Nanobody mutants against the calponin-homology domain of nuclear anchorage protein 1

The target was the calponin-homology (CH) domain of nuclear anchorage protein 1 from Caenorhabditis elegans.

Target sequence: KAQKNTFTRWINFHLEEHSSSGRIEDLFEDIRDGVLLCHLIEVLTGEALAVHKGRVSKRVHHIANLTTALTVLRRRGLELINNNAADIADGNPRIVLGLIWQIILHFQ

Starting nanobody, numbered sequentially along the chain: QLQLVESGGGLVQAGGSLRLSCTASGSTSLMGWFRQGPGKEREFVAVIRWSSGRTYYVDSVKGRFTISRDNAKNTLYLQMNSLKSEDTAVYYCAAQSAESKNEMYWGKGTRVTVSS

Here is the predicted structure of the unmutated complex.
């Protein structure tokens, strides 16, 4: 929980720069649809990402967003080991925290 | 699974120093330190990228704590100087496996008590 709060503050600090993004309130739940992660990556890289924000949020859309995010992060050289969209969509705390740790280290 | 064993905690007076160690049972991509003070949530302290040695610290410890590694011993260190009573905490080694989805793993912790 403690590093959850620290990571959340770091993410929200950057999301403040995104013109149309929301904020993380519960990291392990709010990251699951991939929208905020894509927005974070847009801020950190300056790239535009295709994000599915439909009113009916389905797992296929969550997987698409997360796959888009992971693809960009890998292209940018992050050391992601066998990460897949499904684990993040499931909100796995060990995997989510590990991903955020990699992002912070790479872009800070 | 990745196992982490910390050592080096103890009682020290304010202004003093301690060095913490953490040995990992397998390959890691990141290793670092978190701490949990009395009545507080666990918080990030410092991290090192295992391949490059690149480091990052929380602001409150910059200039006082140094994270380092020994690749041959698969061991992470935290040199803590100029210790303050607010540094009193259980310090946890944390690591990401280089082999399994960047999952975060934790050690059992080592207690550091800074007395005034």
């Amino acid at each position: 929980k403690a590093q959850k709060n620290t990571f959340t503050r770091w993410i929200n600090f950057h999301l403040e720069e995104h013109s149309s993004s929301g904020r993380i309130e519960d990291l392990f739940e709010d990251i699951r649809d991939g929208v905020l992660l894509c927005h974070l990556i847009e801020v950190l890289t300056g790239e535009a990402l295709a994000v599915h924000k439909g009113r009916v949020s389905k797992r296929v859309h969550h997987i698409a967003n997360l796959t888009t995010a992971l693809t960009v992060l890998r292209r940018r050289g992050l050391e992601l080991i066998n990460n897949n969209a499904a684990d993040i969509a499931d909100g796995n705390p060990r995997i989510v925290l590990g991903l955020i740790w990699q992002i912070i280290l790479h872009f800070q | 699974q990745l196992q982490l064993v910390e050592s080096g905690g103890g009682l020290v007076q304010a202004g003093g120093s301690l060095r913490l160690s953490c040995t990992a049972s397998g390959s890691t991509s990141l290793m670092g330190w978190f701490r949990q003070g009395p009545g507080k949530e666990r918080e990030f302290v410092a991290v090192i990228r295992w391949s490059s040695g690149r480091t990052y610290y929380v602001d409150s410890v910059k200039g006082r704590f140094t994270i380092s590694r020994d690749n041959a011993k698969n061991t992470l260190y935290l040199q803590m100087n100029s210790l303050k009573s607010e540094d009193t905490a259980v310090y946890y080694c944390a690591a990401q496996s280089a082999e399994s989805k960047n999952e975060m793993y934790w050690g059992k912790g080592t207690r550091v008590t800074v007395s005034s």

All structures here were predicted, and every binding outcome was computed from them rather than measured.

S29H/Q96I likely favored complex formation over the starting design, according to the prediction. Binder Ser29 had only grazed target Glu79 and Gln102, whereas His29 hydrogen-bonded to both and lay against Glu79. Binder Ile96 gave up the glutamine's hydrogen bonds to target Gly98 and Gln102 but packed against Gly98, Trp101 and Gln102. A nonpolar side chain plausibly suited this glycine and tryptophan surface, although neither replacement was tested alone. The mutant became the baseline.

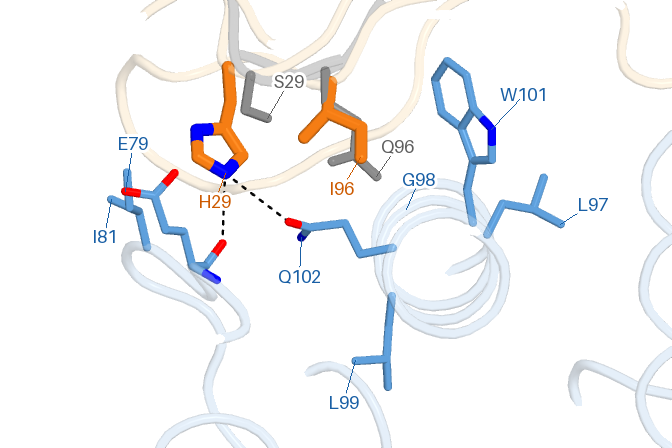
S29H/Q96I near target Glu79, Gly98, Trp101 and Gln102, with old side chains gray, new ones orange and target residues blue. Only one of the repeated predictions is pictured each time, with dashes for its possible hydrogen bonds; only those that persist from model to model count as bonds in the text.

S100L/E103W was computed to be strongly negative for binding against the baseline. Binder Leu100 kept the backbone hydrogen bond to target Asn82, and Trp103 rested on target Arg94 and Ile95 as the glutamate had. Nearby, binder Lys101 lost its packing on target Asp87 and Ile95, and binder Met104 lost a hydrogen bond to target Arg94. Added bulk, or the loss of negative charge beside that arginine, may have unsettled the loop.

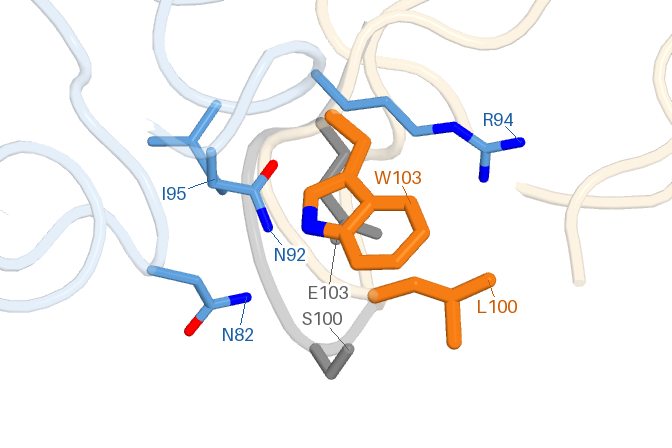
S100L/E103W near target Asn82, Arg94 and Ile95.

I96M left the binder's predicted hold on the target looser than the baseline's. Methionine still covered target Gly98 and Trp101 but no longer packed against Gln102, and contacts gained elsewhere did not compensate. The compact, branched isoleucine probably fitted this surface better than a flexible chain did.

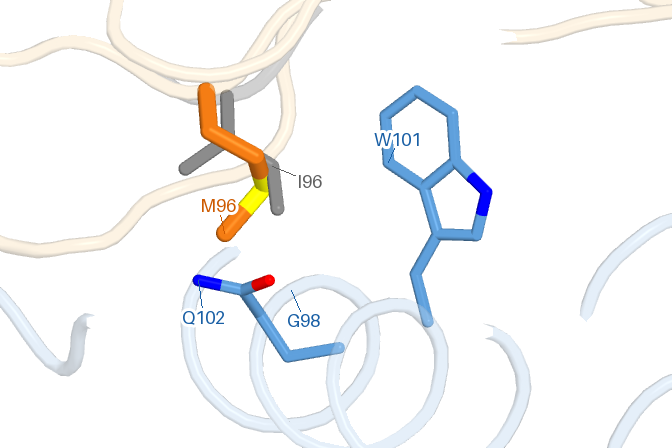
I96M with target Gly98, Trp101 and Gln102.

The Y56F/A95D mutant, modelled in complex with the target, was seemingly a far weaker binder. Both positions stayed marginal: binder residue 56 brushed target Gln108 instead of Leu105, and residue 95 still only skimmed target Trp101. These contacts did not explain the drop, though a poorly solvated charge on binder Asp95 was one possible cause.

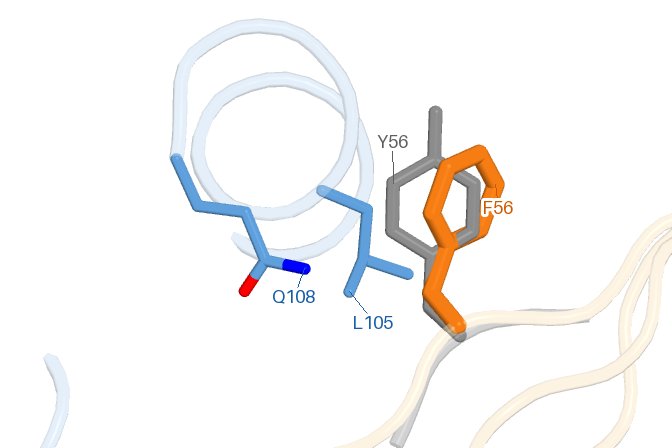
Y56F beside target Leu105 and Gln108.

N102W/Y105P pushed predicted binding sharply downward. In the baseline, binder Asn102 hydrogen-bonded to the backbone of target Glu79 and Ile81, while binder Tyr105 lay against target Arg94. The mutant could not be placed reliably on the target, so its contacts were unknown. The bulky tryptophan or the backbone restriction of proline could have distorted the binding loop.

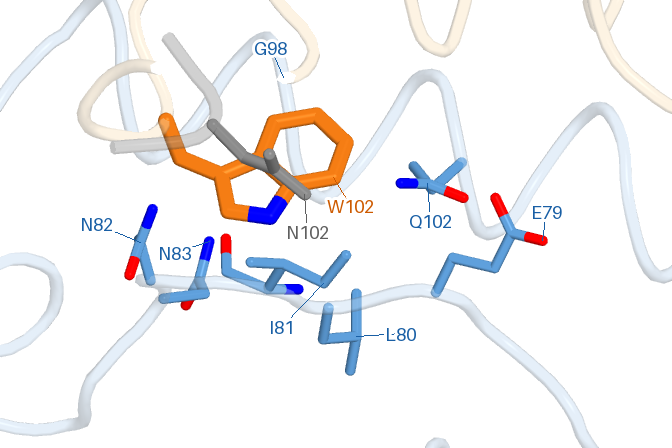
N102W beside target residues Glu79 to Asn83.

K101M/M104P was predicted to disfavor complex formation heavily, and no dependable model of the complex emerged. Binder Lys101 had formed a salt bridge with target Asp87. Binder Met104 had packed against target Phe7, Leu97 and Trp101 while its backbone bonded to Arg94. Methionine cannot form a salt bridge and proline has no backbone NH to donate, so either replacement could have contributed.

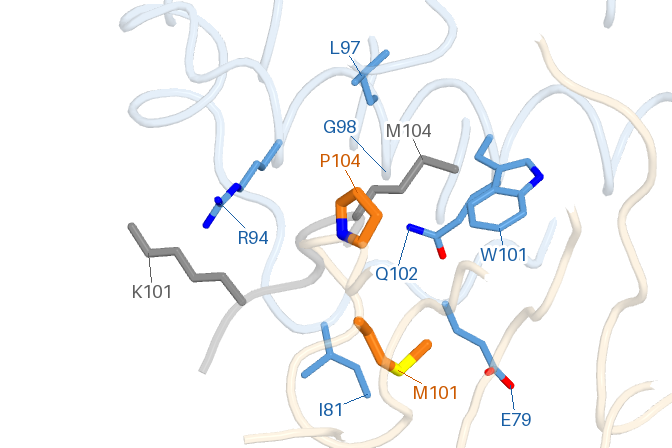
K101M/M104P with target Ile81, Arg94, Leu97 and Trp101.

For G32P/Y56I, the computed outcome was negative for binding. Both positions went from glancing contact to packing, binder Pro32 on target Trp101 and binder Ile56 on target Leu105. However, binder Ala94 came away from target Trp101, and binder Ile96 from target Gln102. The new contacts may have come at the expense of a better existing fit.

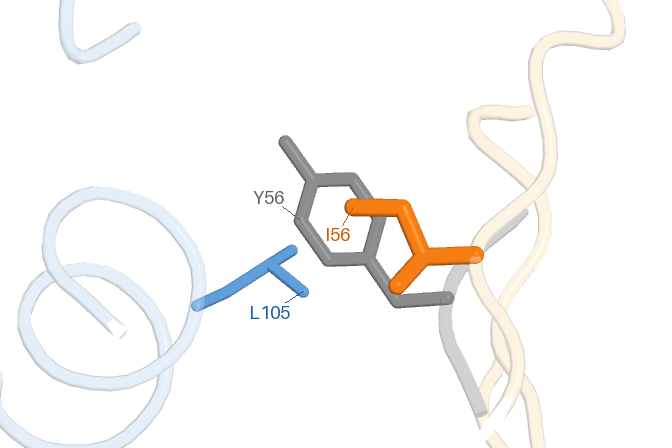
Y56I next to target Leu105.

G32I left the modelled hold much looser than in the baseline. Isoleucine pressed against target Trp101, which glycine had hardly reached, but binder Val47 lost contact with that ring. The salt bridge from binder Glu41 to target Arg9 also disappeared, as did the hydrogen bond from binder Arg42 to target Thr6. This suggested that glycine left room the tryptophan needed, and that filling it shifted the interface.

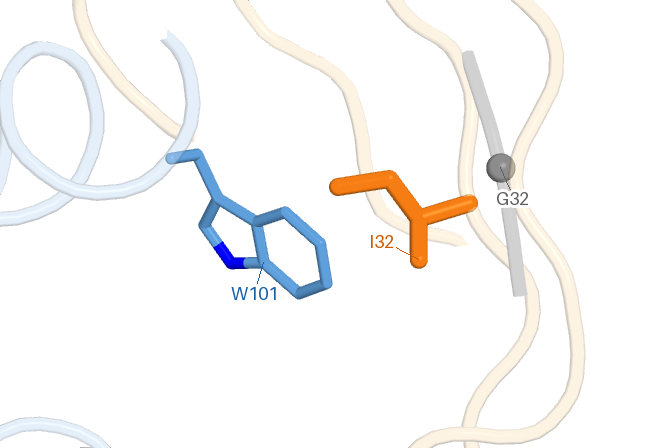
G32I next to target Trp101.

The G32I/N102V mutant appeared in the modelling to be a far weaker binder, with no trustworthy bound arrangement. G32I had already been damaging alone, so the valine's share could not be judged. Valine did lack the amide with which binder Asn102 had bonded to the backbone of target Glu79.

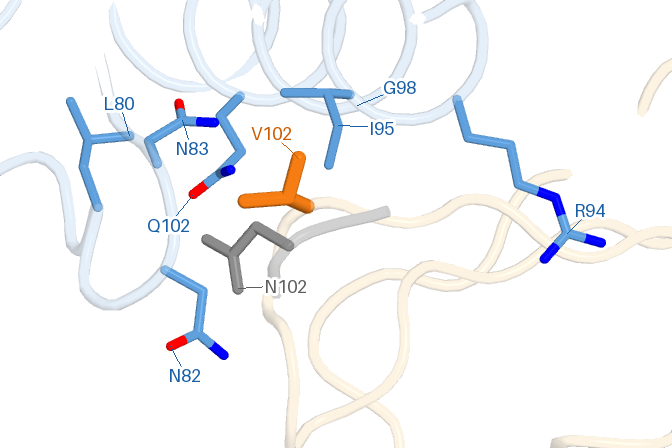
N102V with target Leu80, Asn82, Asn83 and Ile95.

Basically, N102R/Y105K moved predicted binding nowhere, and the baseline was kept. Binder Arg102 traded the asparagine's hydrogen bonds to target Glu79 and Ile81 for a salt bridge with Asp87 and packing on Ile95. Binder Lys105 put a positive charge near target Arg94, where tyrosine had packed, and binder Glu41 lost its salt bridge to target Arg9. Gains and losses may have roughly cancelled.

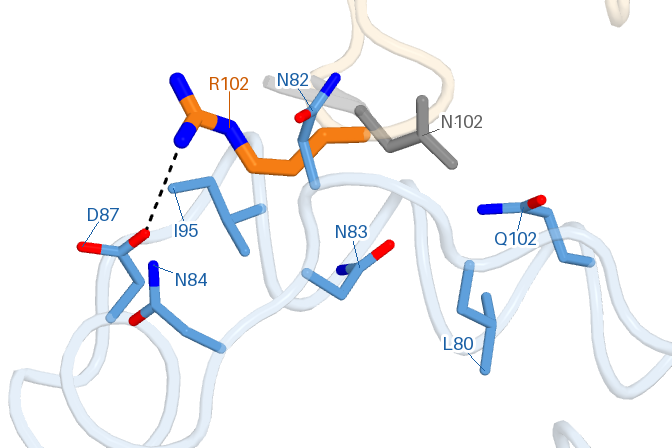
N102R near target Asn83, Asp87 and Ile95.

V47K/I96A likely disfavored complex formation by a wide margin, and the prediction gave no reliable placement. Binder Val47 had contacted target Trp101 and Leu105, and binder Ile96 had covered target Gly98, Trp101 and Gln102. Introducing a charge at one position while shortening the other presumably spoiled the nonpolar surroundings of the tryptophan.

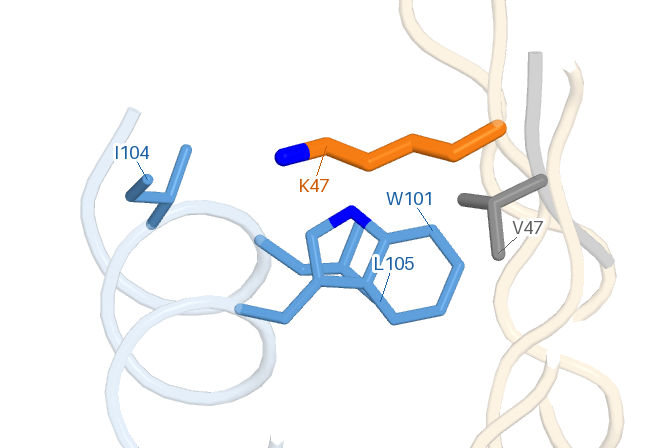
V47K with target Trp101, Ile104 and Leu105.

Computed against the baseline, E103R/M104G was strongly negative for binding, and its bound position was uncertain. Binder Glu103 had rested on target Arg94 and Ile95, so arginine there may have met charge repulsion. Glycine removed the side chain with which binder Met104 had reached target Phe7, Leu97 and Trp101. The two effects could not be separated.

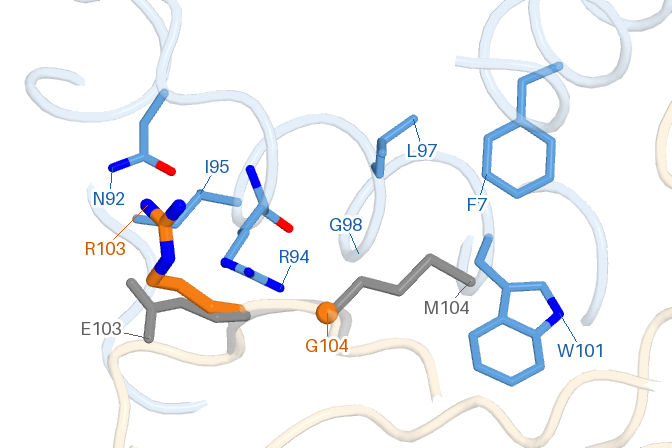
E103R/M104G laid onto the baseline's pose, with target Phe7, Arg94, Ile95, Leu97 and Trp101.

G32A/Y105F loosened the binder's expected hold on the target. Binder Phe105 lay against target Arg94 just as tyrosine had. Binder Ala32 gained packing on target Trp101, while binder Ala94 and Ile96 lost theirs on target Trp101 and Gln102, respectively. The same losses had accompanied G32P/Y56I, hinting that even a methyl group crowded this spot, although Y105F may also have mattered.

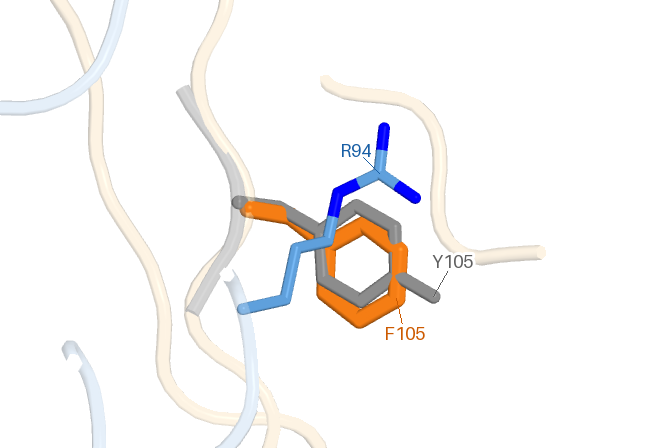
Y105F beside target Arg94.

The K101P mutant, modelled with the target, was seemingly a weaker binder. Proline touched target Asn82 and Ile95 but lost the lysine's salt bridge and packing with Asp87. The neighboring backbone hydrogen bond from binder Ser100 to target Asn82 went too. Both the missing charge and the stiffer backbone were plausible causes.

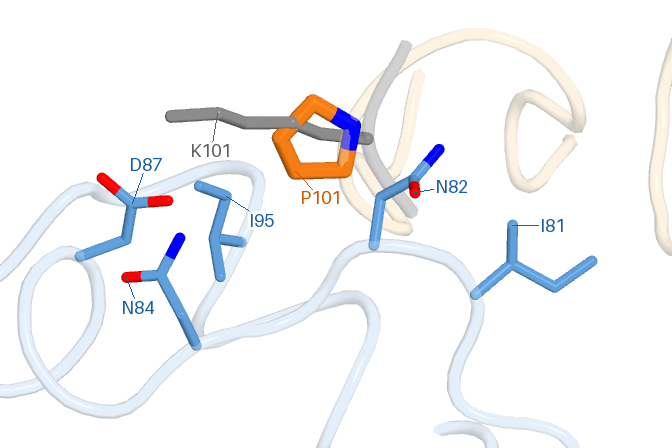
K101P near target Asn82, Asp87 and Ile95.

I96L/K101M pushed computed binding downward. Binder Leu96 contacted the same target residues as isoleucine, namely Gly98, Trp101 and Gln102. Binder Met101 left target Asp87 and Ile95 to lie against Asn82, with a backbone hydrogen bond to Asn83. As with K101P, the salt bridge and binder Ser100's bond to target Asn82 were lost, which implicated the missing lysine without clearing the leucine.

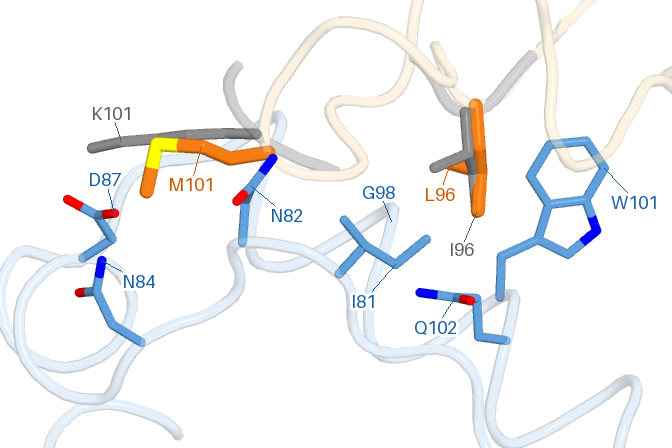
I96L/K101M with target Asn82, Asp87, Gly98 and Trp101.

I96S was expected to disfavor complex formation greatly. Serine made no consistent contact with the target, abandoning the isoleucine's packing on Gly98, Trp101 and Gln102 there. New contacts from binder His29 and Leu30 did not make up for it. This single replacement suggested that position 96 needed enough nonpolar bulk to reach the target helix.

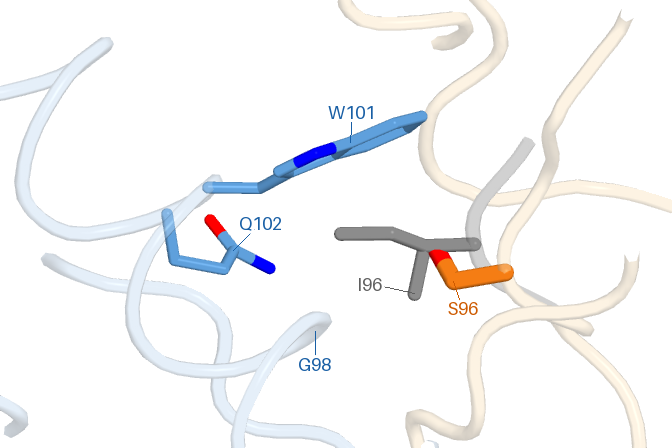
I96S with target Gly98, Trp101 and Gln102.

The computed effect of M104E was strongly negative for binding, and the mutant found no credible position on the target. Binder Met104 had sat among target Phe7, Leu97 and Trp101. Glutamate has a similar length, but burying its charge among those hydrophobic side chains was probably too costly.

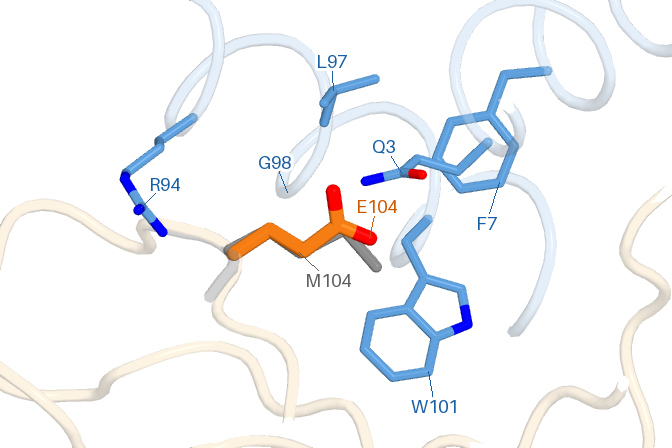
M104E with target Phe7, Arg94, Leu97 and Trp101.

A95L left the predicted hold tighter, and this mutant became the baseline. Like alanine, binder Leu95 scarcely met target Trp101, so direct contact did not explain the gain. New packing appeared elsewhere, with binder Leu30, Phe34 and Lys101 meeting target Trp101, Gln3 and Asn82, respectively. Leucine may have acted indirectly by supporting the nanobody's binding surface.

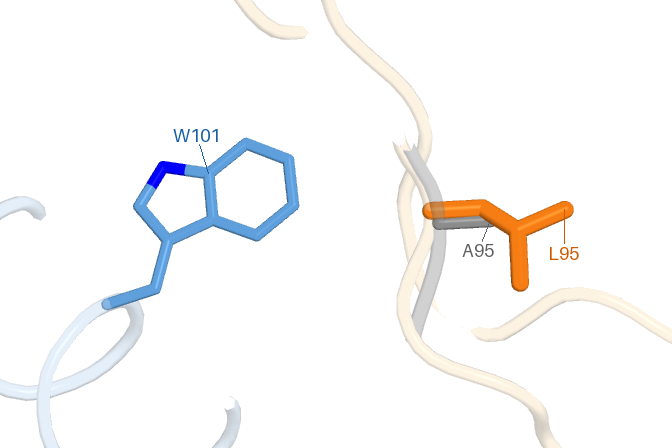
A95L near target Trp101.

The S100Q/N102Q mutant, modelled in the complex, was seemingly a stronger binder than the baseline carrying A95L, and both replacements were kept. Binder Gln100 retained the backbone hydrogen bond to target Asn82. Binder Gln102 kept the asparagine's hydrogen bonds to target Ile81 and Asn83, added others to the target's Glu79 backbone and Gln102, and packed on target Leu80 and Ile81. The longer amide probably reached these partners more easily, though its effect was not isolated from S100Q.

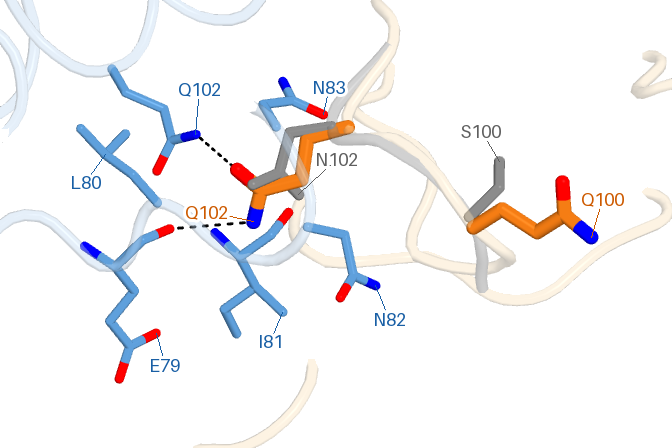
S100Q/N102Q with target residues Glu79 to Asn83 and target Gln102.

The best design overall carried S29H/A95L/Q96I/S100Q/N102Q. It was predicted to bind far better than the starting nanobody, and its interface was modelled with confidence.

Final sequence: QLQLVESGGGLVQAGGSLRLSCTASGSTHLMGWFRQGPGKEREFVAVIRWSSGRTYYVDSVKGRFTISRDNAKNTLYLQMNSLKSEDTAVYYCALISAEQKQEMYWGKGTRVTVSS

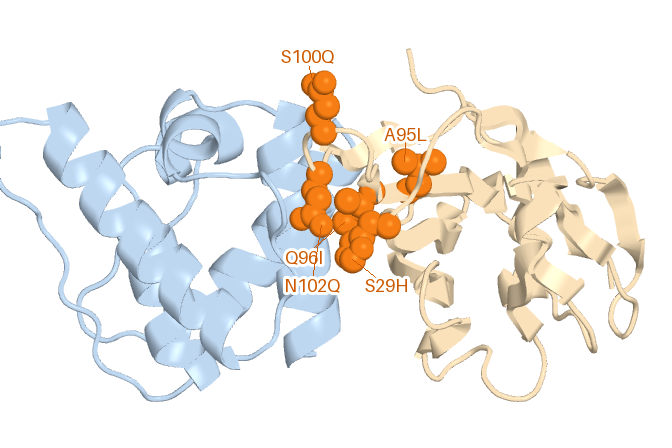
The whole final complex, with the target pale blue, the binder pale orange and side chains that differ from the start as orange spheres.

Taken together, the predictions favored a binder that surrounded target Trp101 with nonpolar side chains, here Leu30, Phe34, Val47, Ala94, Ile96 and Met104. Isoleucine did better than methionine or serine at binder position 96, and binder Met104 extended the hydrophobic contact to target Phe7 and Leu97. Leucine was preferred at binder position 95 despite making little contact, while position 32 did best as glycine.

Along the target loop from Glu79 to Asn83 and at nearby Asp87, the models favored polar partners. The best binder supplied His29 beside target Glu79, a glutamine at position 102 for the loop's backbone, and Lys101 for the salt bridge with target Asp87. It also kept the acidic Glu103 and aromatic Tyr105 against target Arg94. The predictions argued against adding a side chain at binder position 32, shrinking 96, removing the lysine at 101 or putting an acid at 104. On the weaker evidence of paired replacements, they also discouraged charges at 47 and 95, tryptophan at 102 or 103, and proline at 104 or 105.